Engineering a nanobody against MlaF

The target is the putative phospholipid import ATP-binding protein MlaF from an unclassified member of the Planctomycetota.

Target sequence: MEETTKPQATTERPASGEAAPIIRFRGVHKSFGDKVILDGLDLDVPEGQTLVIMGPSGTGKSVTLRHVIGLMQPDQGQVEVWGKDVNQIARKELVALRKRIGYLFQDGALINWLNVGDNVALPLRENSKLDEAEIREKVEHKLELVHLPGIWDRMPGELSGGMRKRVGLARALITDAELILYDEPNAGLDPEMSGSINQLIAEIADTLGITSVVVTHLQSCVRVVADRVVLLEKGRLVVDLPRDEFLASKHPRVRSFLGDDPD

Starting nanobody, numbered sequentially along the chain: QVQLQESGGGLVQAGGSLRLSCAASGSTLSNSIVGWYRQAPGKEREFVAGILLGGLTKYADSVKGRFTISRDNDTVYLQMNSLKPEDTAVYYCAAYFPIFTGVDPGPGYWGQGTQVTVSS

Here is the predicted structure of the unmutated complex.
């Protein structure tokens, strides 16, 4: 037990009060042809924390996020989210699960002919019966949360790269997600905007108390957002450590990787 | 997997009208965001009109009041009235992936295009 003191006829210890991990990978393998991407991945994401998945480009970081939302199925192993195997549940249940998850895409992905408000509103218009006044109120609230109040009518072409990322994050949050997945949130940003996005990610996690997974290769992101860090190389976890232990680690692969951070 | 087919293009005199259609083979457009784009010779492809799942429509400034985008079952239409020579272009439709599929919501599929020519 990690169980309580012994169960006996007069008492039974409840199931462990430790939070089961919100995301659980067990023995996950994934290959594309002869290219091995995940090679027996075991990974737990604790509830209420920010986990950073680090690794070199092309090592399966984004593939790992796609498994969380059931977009990609493992060749072997299981991926559970909120105790459900995302590759075994019915499609209706998978859709309901995805509505509780926010996803910030690496490439930004605003629709260029929609203004900011209509971009943020997309998930609500696709999946709810809310009227336009309710939608406007929710969208304005999320824009305020990402520090972009009053820009509903702006077009994506009028925005900086950092502003477009913030709008994308507001869209990811619009359904009141309990879990946010960030796919290379600093990609394409200069150092100042990158730092600003990192601060926002940390602020969102703290303010909303939500679970976050960030895939990145940047040490500067880790320093700001992480509670825990895993280093993913050649489809395997090299380490899984609290942030400060990771940053201080003497592990040769950790030292080599942190010296390659282009920040 | 999804292939889009535009139709309804042709030659028309200035002031005339045409109706373009966009349909998908192997799937349906009833659950897709659809955009119409055009490309005149020597110019970049530009947005013309778009329609969302809830029926919300958007238009480029150059066509507002003259063009109407609509959806009927699985087909998306672009009604083009009061045509001008400047509307001469190849017109393309594009379908977008739904946001909840976990795929980037940019244009996922393009049609082959249909020529619209407006003579003076």

All structures and binding changes here are computed rather than measured, with outcomes reflecting how a structure prediction model scores each mutant's interface.

The first mutant, Leu53Val/Pro98Leu, is predicted to be harmless but no better than the starting design, which remains the current lead. In the binder's CDR2, shortening Leu53 nearly removes its contact with target Glu126, while Leu98 in CDR3 reaches that glutamate as proline scarcely did. The pose shifts, and binder Ile99 loses its packing against target Pro123, Glu126 and Arg171. Gains and losses may simply cancel.

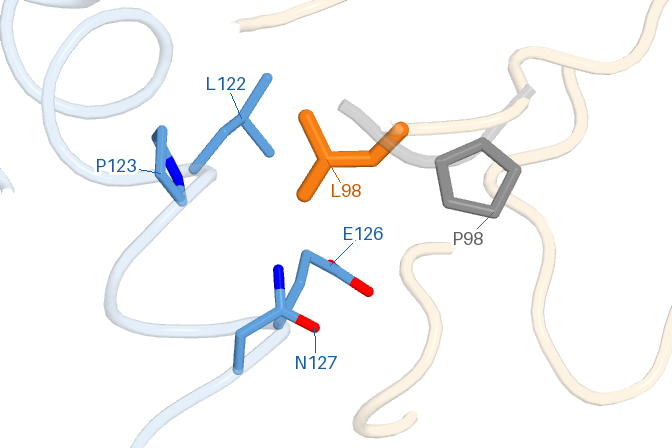
Pro98Leu, with the old side chain in gray, the new one in orange, and target Leu122, Pro123, Glu126 and Asn127 in blue. Here and below, any dashes link polar atoms that lie close in one sampled model; some don't hold up in repeat predictions, and the text doesn't count them.

Gly50Leu/Leu53Tyr/Pro98Ala/Ile99Tyr is far inferior by the score. In the current lead, binder Leu53 and Ile99 both rest against target Glu126, and binder Gly50 grazes target Trp113. Enlarging all three could crowd the interface, but the mutant cannot be placed reliably, so its contacts are unknown.

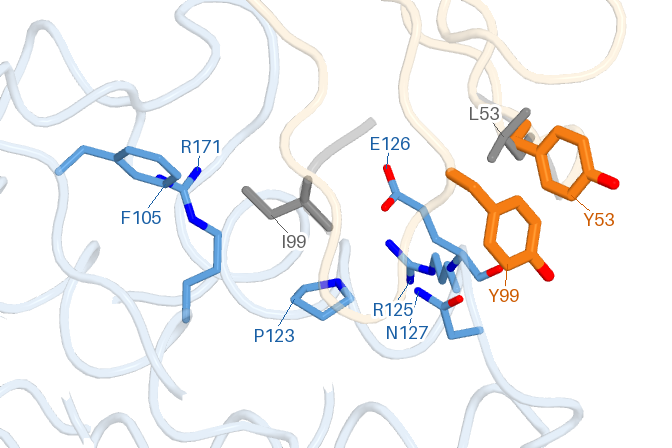
Ile99Tyr and Leu53Tyr, laid onto the earlier pose, with target Pro123, Arg125, Glu126 and Arg171.

Ile51Phe/Leu52Ser/Phe100Tyr/Thr101Pro is predicted to destabilize the complex. The binder's small, polar Ser52 keeps contact with target Trp113 but gives up Leu114. Where binder Phe100 lay against target Lys99, Pro123 and Asn127, tyrosine moves to Ile69, Arg98 and Tyr103 and hydrogen-bonds to the Ile101 backbone. These new contacts may not repay the lost hydrophobic packing.

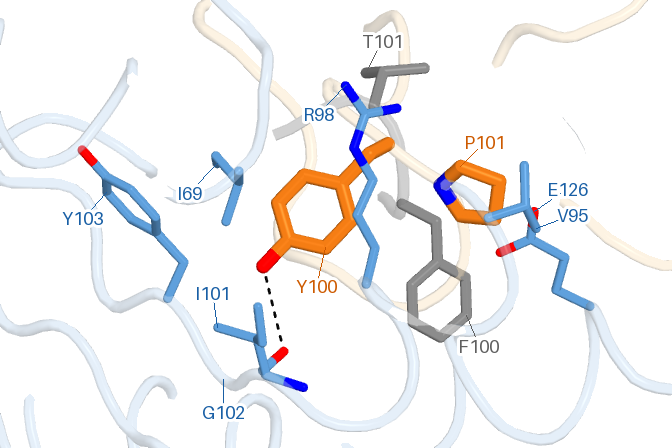
Phe100Tyr and Thr101Pro with target Ile69, Arg98, Ile101 and Tyr103.

The CDR3 pair Phe100Arg/Val103Pro is predicted to be harmful. Arginine only brushes target Arg98, replacing none of the phenyl ring's packing, and proline loses the valine's contact with target Leu71. A positive charge plausibly suits the neighborhood of target Arg98 and Lys99 poorly, although either mutation could be responsible.

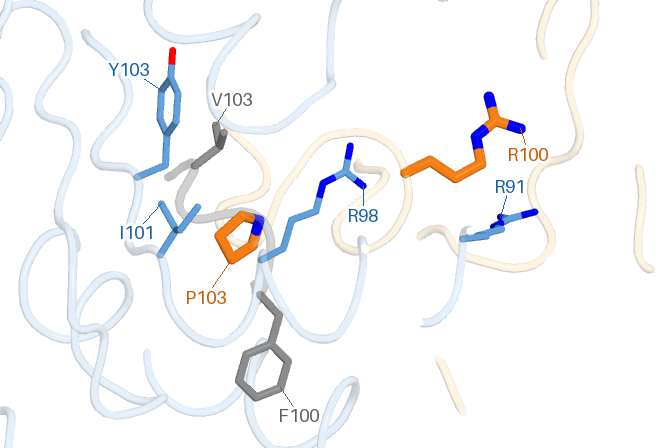
Phe100Arg and Val103Pro with target Arg91, Arg98, Ile101 and Tyr103, the old binder laid onto the new pose.

With Pro98Ile/Thr101Asn, the score is essentially unchanged, and the current lead stays. Binder Ile98 makes only glancing contact with target Leu122. Asparagine, unlike the loosely engaged threonine, hydrogen-bonds to target Thr175 and the target Ile101 backbone. Meanwhile binder Tyr96 loses its hold on target Ile111 and Trp113, perhaps offsetting the gain.

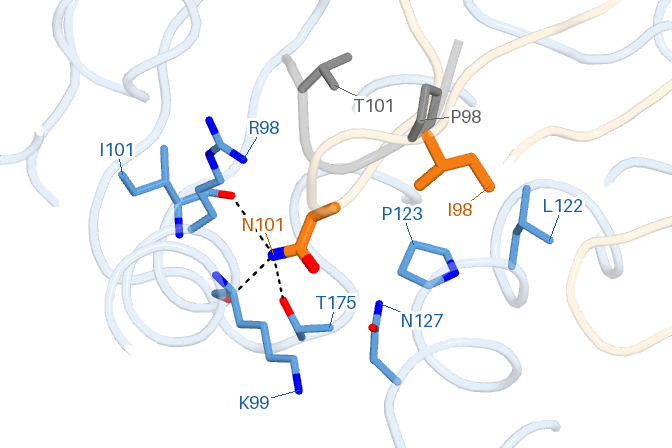
Thr101Asn and Pro98Ile with target Ile101, Leu122 and Thr175, the old binder laid onto the new pose.

Gly35Asn/Gly102Tyr/Asp104Asn/Pro105Met is predicted to destabilize the complex severely. Neutralizing binder Asp104 should ease repulsion from target Asp107, but the mutant also replaces two glycines and the proline that sat against target Phe105 and Ala109. No dependable pose emerges to separate these effects.

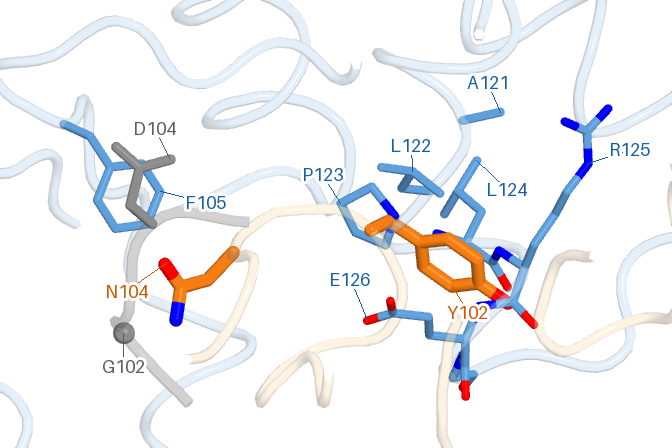
Gly102Tyr and Asp104Asn, laid onto the earlier pose, with target Phe105, Leu122, Pro123 and Glu126.

Gly50Ile/Tyr96Asp is much inferior by the score, and its binding mode is uncertain. In the current lead, binder Tyr96 lies against target Ile111 and Trp113 and hydrogen-bonds to the latter. Aspartate would bring a charge to this nonpolar patch, while isoleucine would add bulk beside the same tryptophan. Either could be costly.

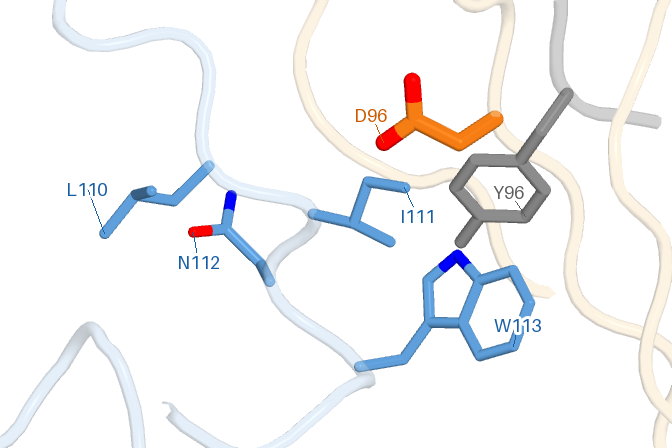
Tyr96Asp with target Leu110, Ile111, Asn112 and Trp113.

Gly50His/Lys58Leu/Ile99Leu/Phe100Tyr is predicted to be very harmful, again leaving no trustworthy pose. Binder Lys58 normally lays its hydrocarbon stem along target Trp113 and Leu114 and forms a salt bridge with Asp118, which leucine cannot do. Every Gly50 replacement so far has accompanied a large loss, suggesting little room there, though none was made alone.

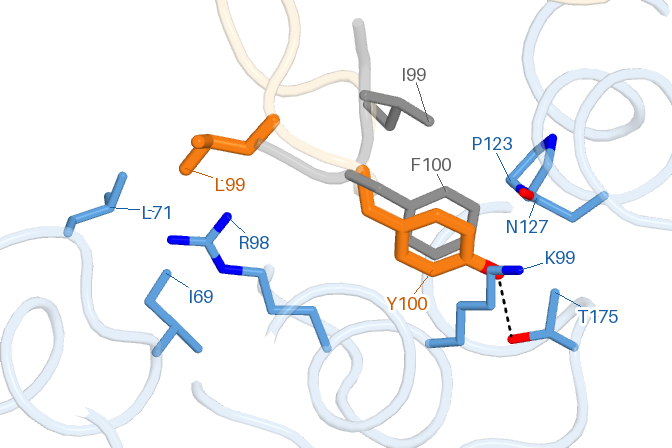
Phe100Tyr and Ile99Leu with target Ile69, Leu71, Arg98, Lys99 and Pro123.

Ile51Trp/Phe100Ile is inferior to the current lead by the score. Binder position 51, already marginal, makes no consistent target contact as tryptophan. Isoleucine at 100 meets only target Arg98 in place of the broader surface the phenyl ring covered, and binder Ile99 slips off target Pro123 and Glu126. Poorer CDR3 packing is a plausible cause.

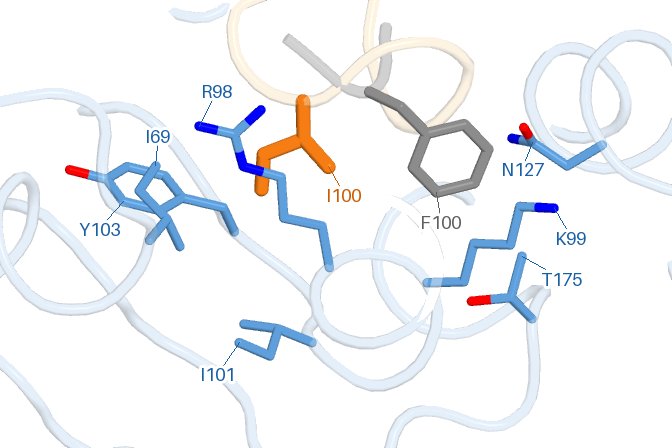
Phe100Ile with target Arg98, Lys99, Ile101 and Asn127.

For Leu52Trp/Gly102Glu, the prediction is strong destabilization. Binder Leu52 fits against target Trp113 and Leu114, where an indole may be too large, and glutamate adds charge where glycine skimmed the target's nonpolar Ile69, Leu71 and Phe105. Without a reliable pose, both explanations are tentative.

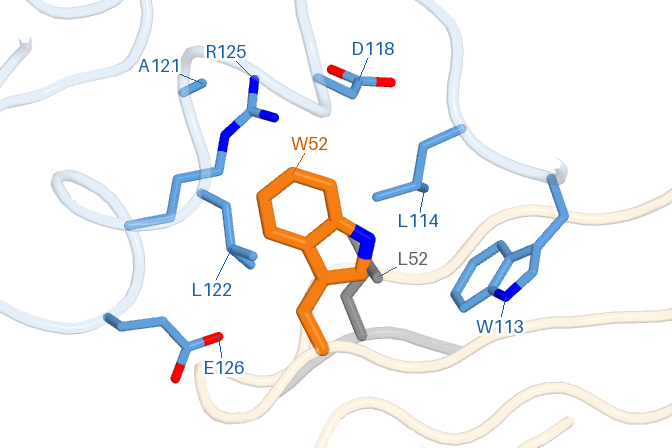
Leu52Trp with target Trp113, Leu114, Asp118 and Leu122.

Leu52Met/Leu53Ile/Gly102Tyr/Pro105Ile is predicted to be harmful. Locally it looks reasonable: methionine adds target Leu122 to the leucine's contacts, binder Ile53 retains target Glu126, and the new tyrosine reaches target Pro123. Binder Ile105 trades target Phe105 for Ile111 and forms a backbone hydrogen bond with Ala109. Binder Tyr96, however, disengages from target Ile111 and Trp113. The contacts do not clearly explain the net loss.

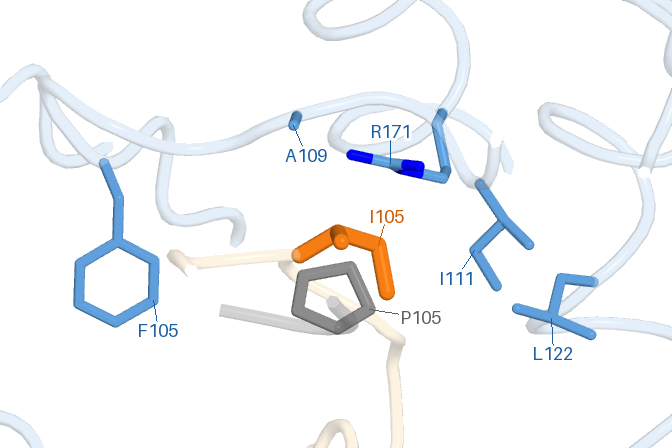
Pro105Ile with target Phe105, Ala109 and Ile111.

Pro98Leu/Phe100Ser is predicted to stabilize the complex and becomes the current lead. Binder Leu98 packs against target Pro123 and Glu126, and Ser100 replaces aromatic packing with hydrogen bonds to the backbone of target Arg98 and Ile101. In the shifted pose, binder Ile99 meets target Phe105, and binder Thr101 bonds to the target Tyr103 backbone. Binder Tyr96 loses its contacts with target Ile111 and Trp113 here too, so they appear dispensable. Pro98Leu brought no gain alongside Leu53Val, which suggests that the small serine helps the loop settle, but neither mutation is tested alone.

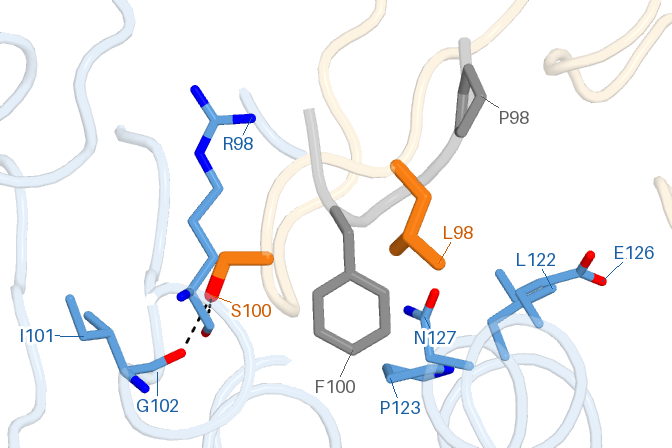
Phe100Ser and Pro98Leu with target Arg98, Ile101, Pro123 and Glu126.

On this new background, Gly54Tyr/Ile99Pro/Gly102Pro/Asp104Glu is far inferior by the score. Binder Tyr54 gains a hydrogen bond to the target Glu126 backbone, and binder Glu104 a salt bridge with target Arg66. Yet proline at 99 gives up the isoleucine's packing against target Leu71 and Phe105, and the loop's bonds to the target Ile101 and Tyr103 backbones disappear. Two prolines may force CDR3 into an unsuitable shape.

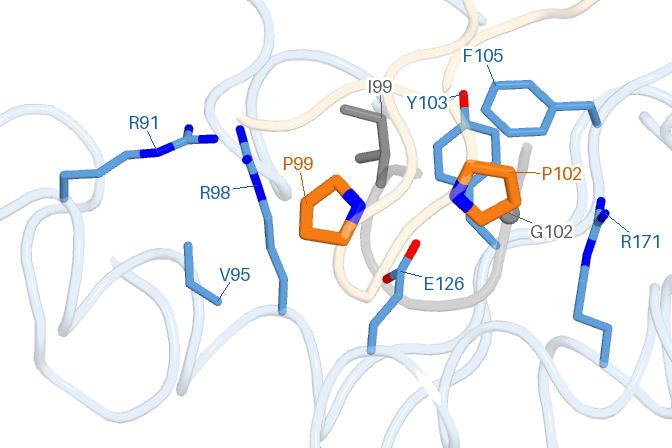
Ile99Pro and Gly102Pro with target Arg98, Tyr103, Phe105 and Glu126, the old binder laid onto the new pose.

Ile33Val/Leu53Val/Pro107Lys/Gly108Ile is superior by the score, and all four mutations join the current lead. Both valines preserve their predecessors' contacts, position 33 with target Ile111, Trp113 and Leu122, and position 53 with target Glu126. Binder Lys107 has no lasting target contact, and Ile108 only grazes target Ala109. The pose adjusts, bringing binder Tyr96 onto target Ile111 and Leu122 and binder Ile99 from target Phe105 to Ile101, at the expense of hydrogen bonds to the target backbone. The benefit may therefore come from indirect repacking, with no single mutation identifiable as its source.

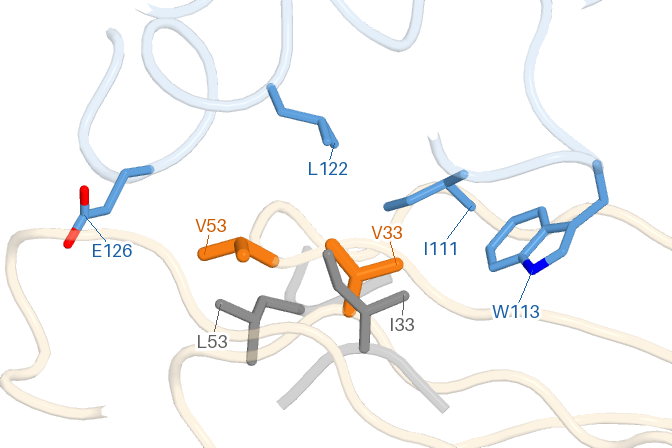
Ile33Val and Leu53Val with target Ile111, Trp113, Leu122 and Glu126.

Gly102Ser/Val103Asp is predicted to destabilize the complex. Both positions were only lightly engaged; now serine makes a backbone hydrogen bond to target Arg98, and aspartate forms salt bridges with target Arg91 and Arg98. However, binder Val33 and Tyr96 lose target Leu122, and binder Ile99 loses target Ile101. Charged groups must shed water to pair, so the new bonds may be worth less than the lost packing.

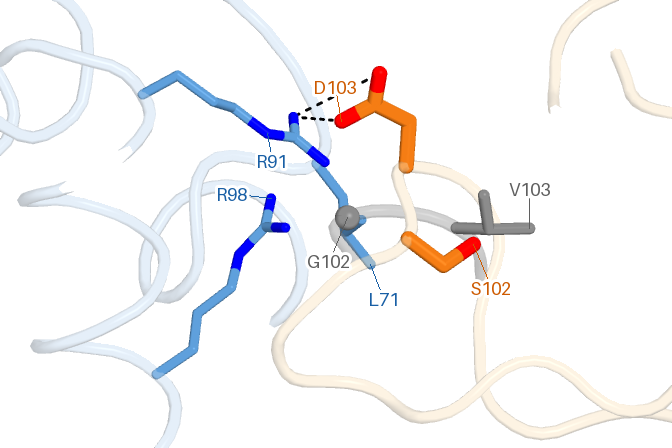
Val103Asp and Gly102Ser with target Leu71, Arg91 and Arg98.

Val34Ile/Gly102Lys is predicted to be harmless, without an advantage, and is not kept. Both positions stay peripheral, 34 near target Trp113 and 102 near target Leu71 and Arg98. Elsewhere the exchanges seem to balance: binder Tyr37 gains a hydrogen bond to target Asn112, for example, while binder Val33 loses target Leu122.

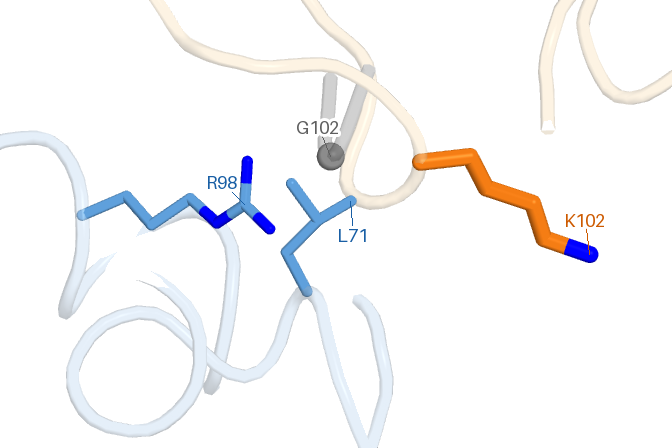
Gly102Lys with target Leu71 and Arg98.

The best design overall carries Ile33Val/Leu53Val/Pro98Leu/Phe100Ser/Pro107Lys/Gly108Ile. It is far superior to the starting nanobody by the score, and its interface is predicted with confidence.

Final sequence: QVQLQESGGGLVQAGGSLRLSCAASGSTLSNSVVGWYRQAPGKEREFVAGILVGGLTKYADSVKGRFTISRDNDTVYLQMNSLKPEDTAVYYCAAYFLISTGVDPGKIYWGQGTQVTVSS

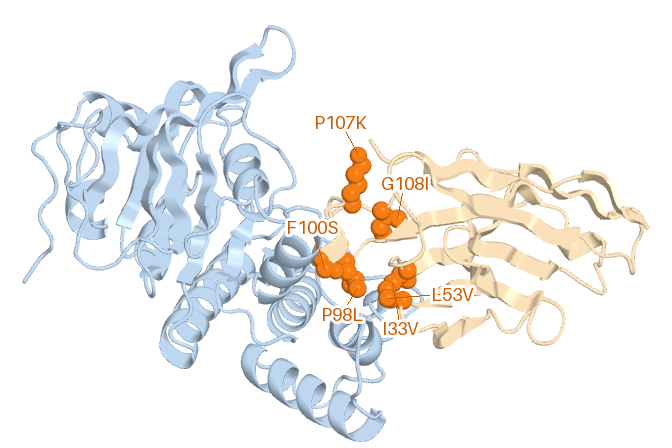
The whole final complex, with the target in pale blue, the binder in pale orange, and side chains that differ from the start as orange spheres.

The predictions favor a binder that covers the target's hydrophobic Ile111, Trp113, Leu114 and Leu122. The binder does this with aromatic Tyr37, Phe47 and Tyr96 and modest aliphatic side chains at 33 and 52, while its Lys58 adds both packing and a salt bridge to target Asp118. Binder Val53 and Leu98 extend the packing to target Glu126.

In CDR3, the favored combination has a hydrophobic residue at 99, against target Ile69, Ile101 and Tyr103, beside a small polar serine at 100 that hydrogen-bonds with target Arg98 and Glu126. Binder Asp104 pairs with target Arg66, and binder Pro105 rests on target Phe105.

The cautions come from combined mutations and are therefore less certain. The predictions disfavor mutants that enlarge binder Gly50, put aromatics at 51, replace Leu52 or Lys58, charge position 96, or add prolines between 99 and 103. They also give little reason to add salt bridges or hydrogen bonds at the edge of the interface when the price is hydrophobic packing at its center.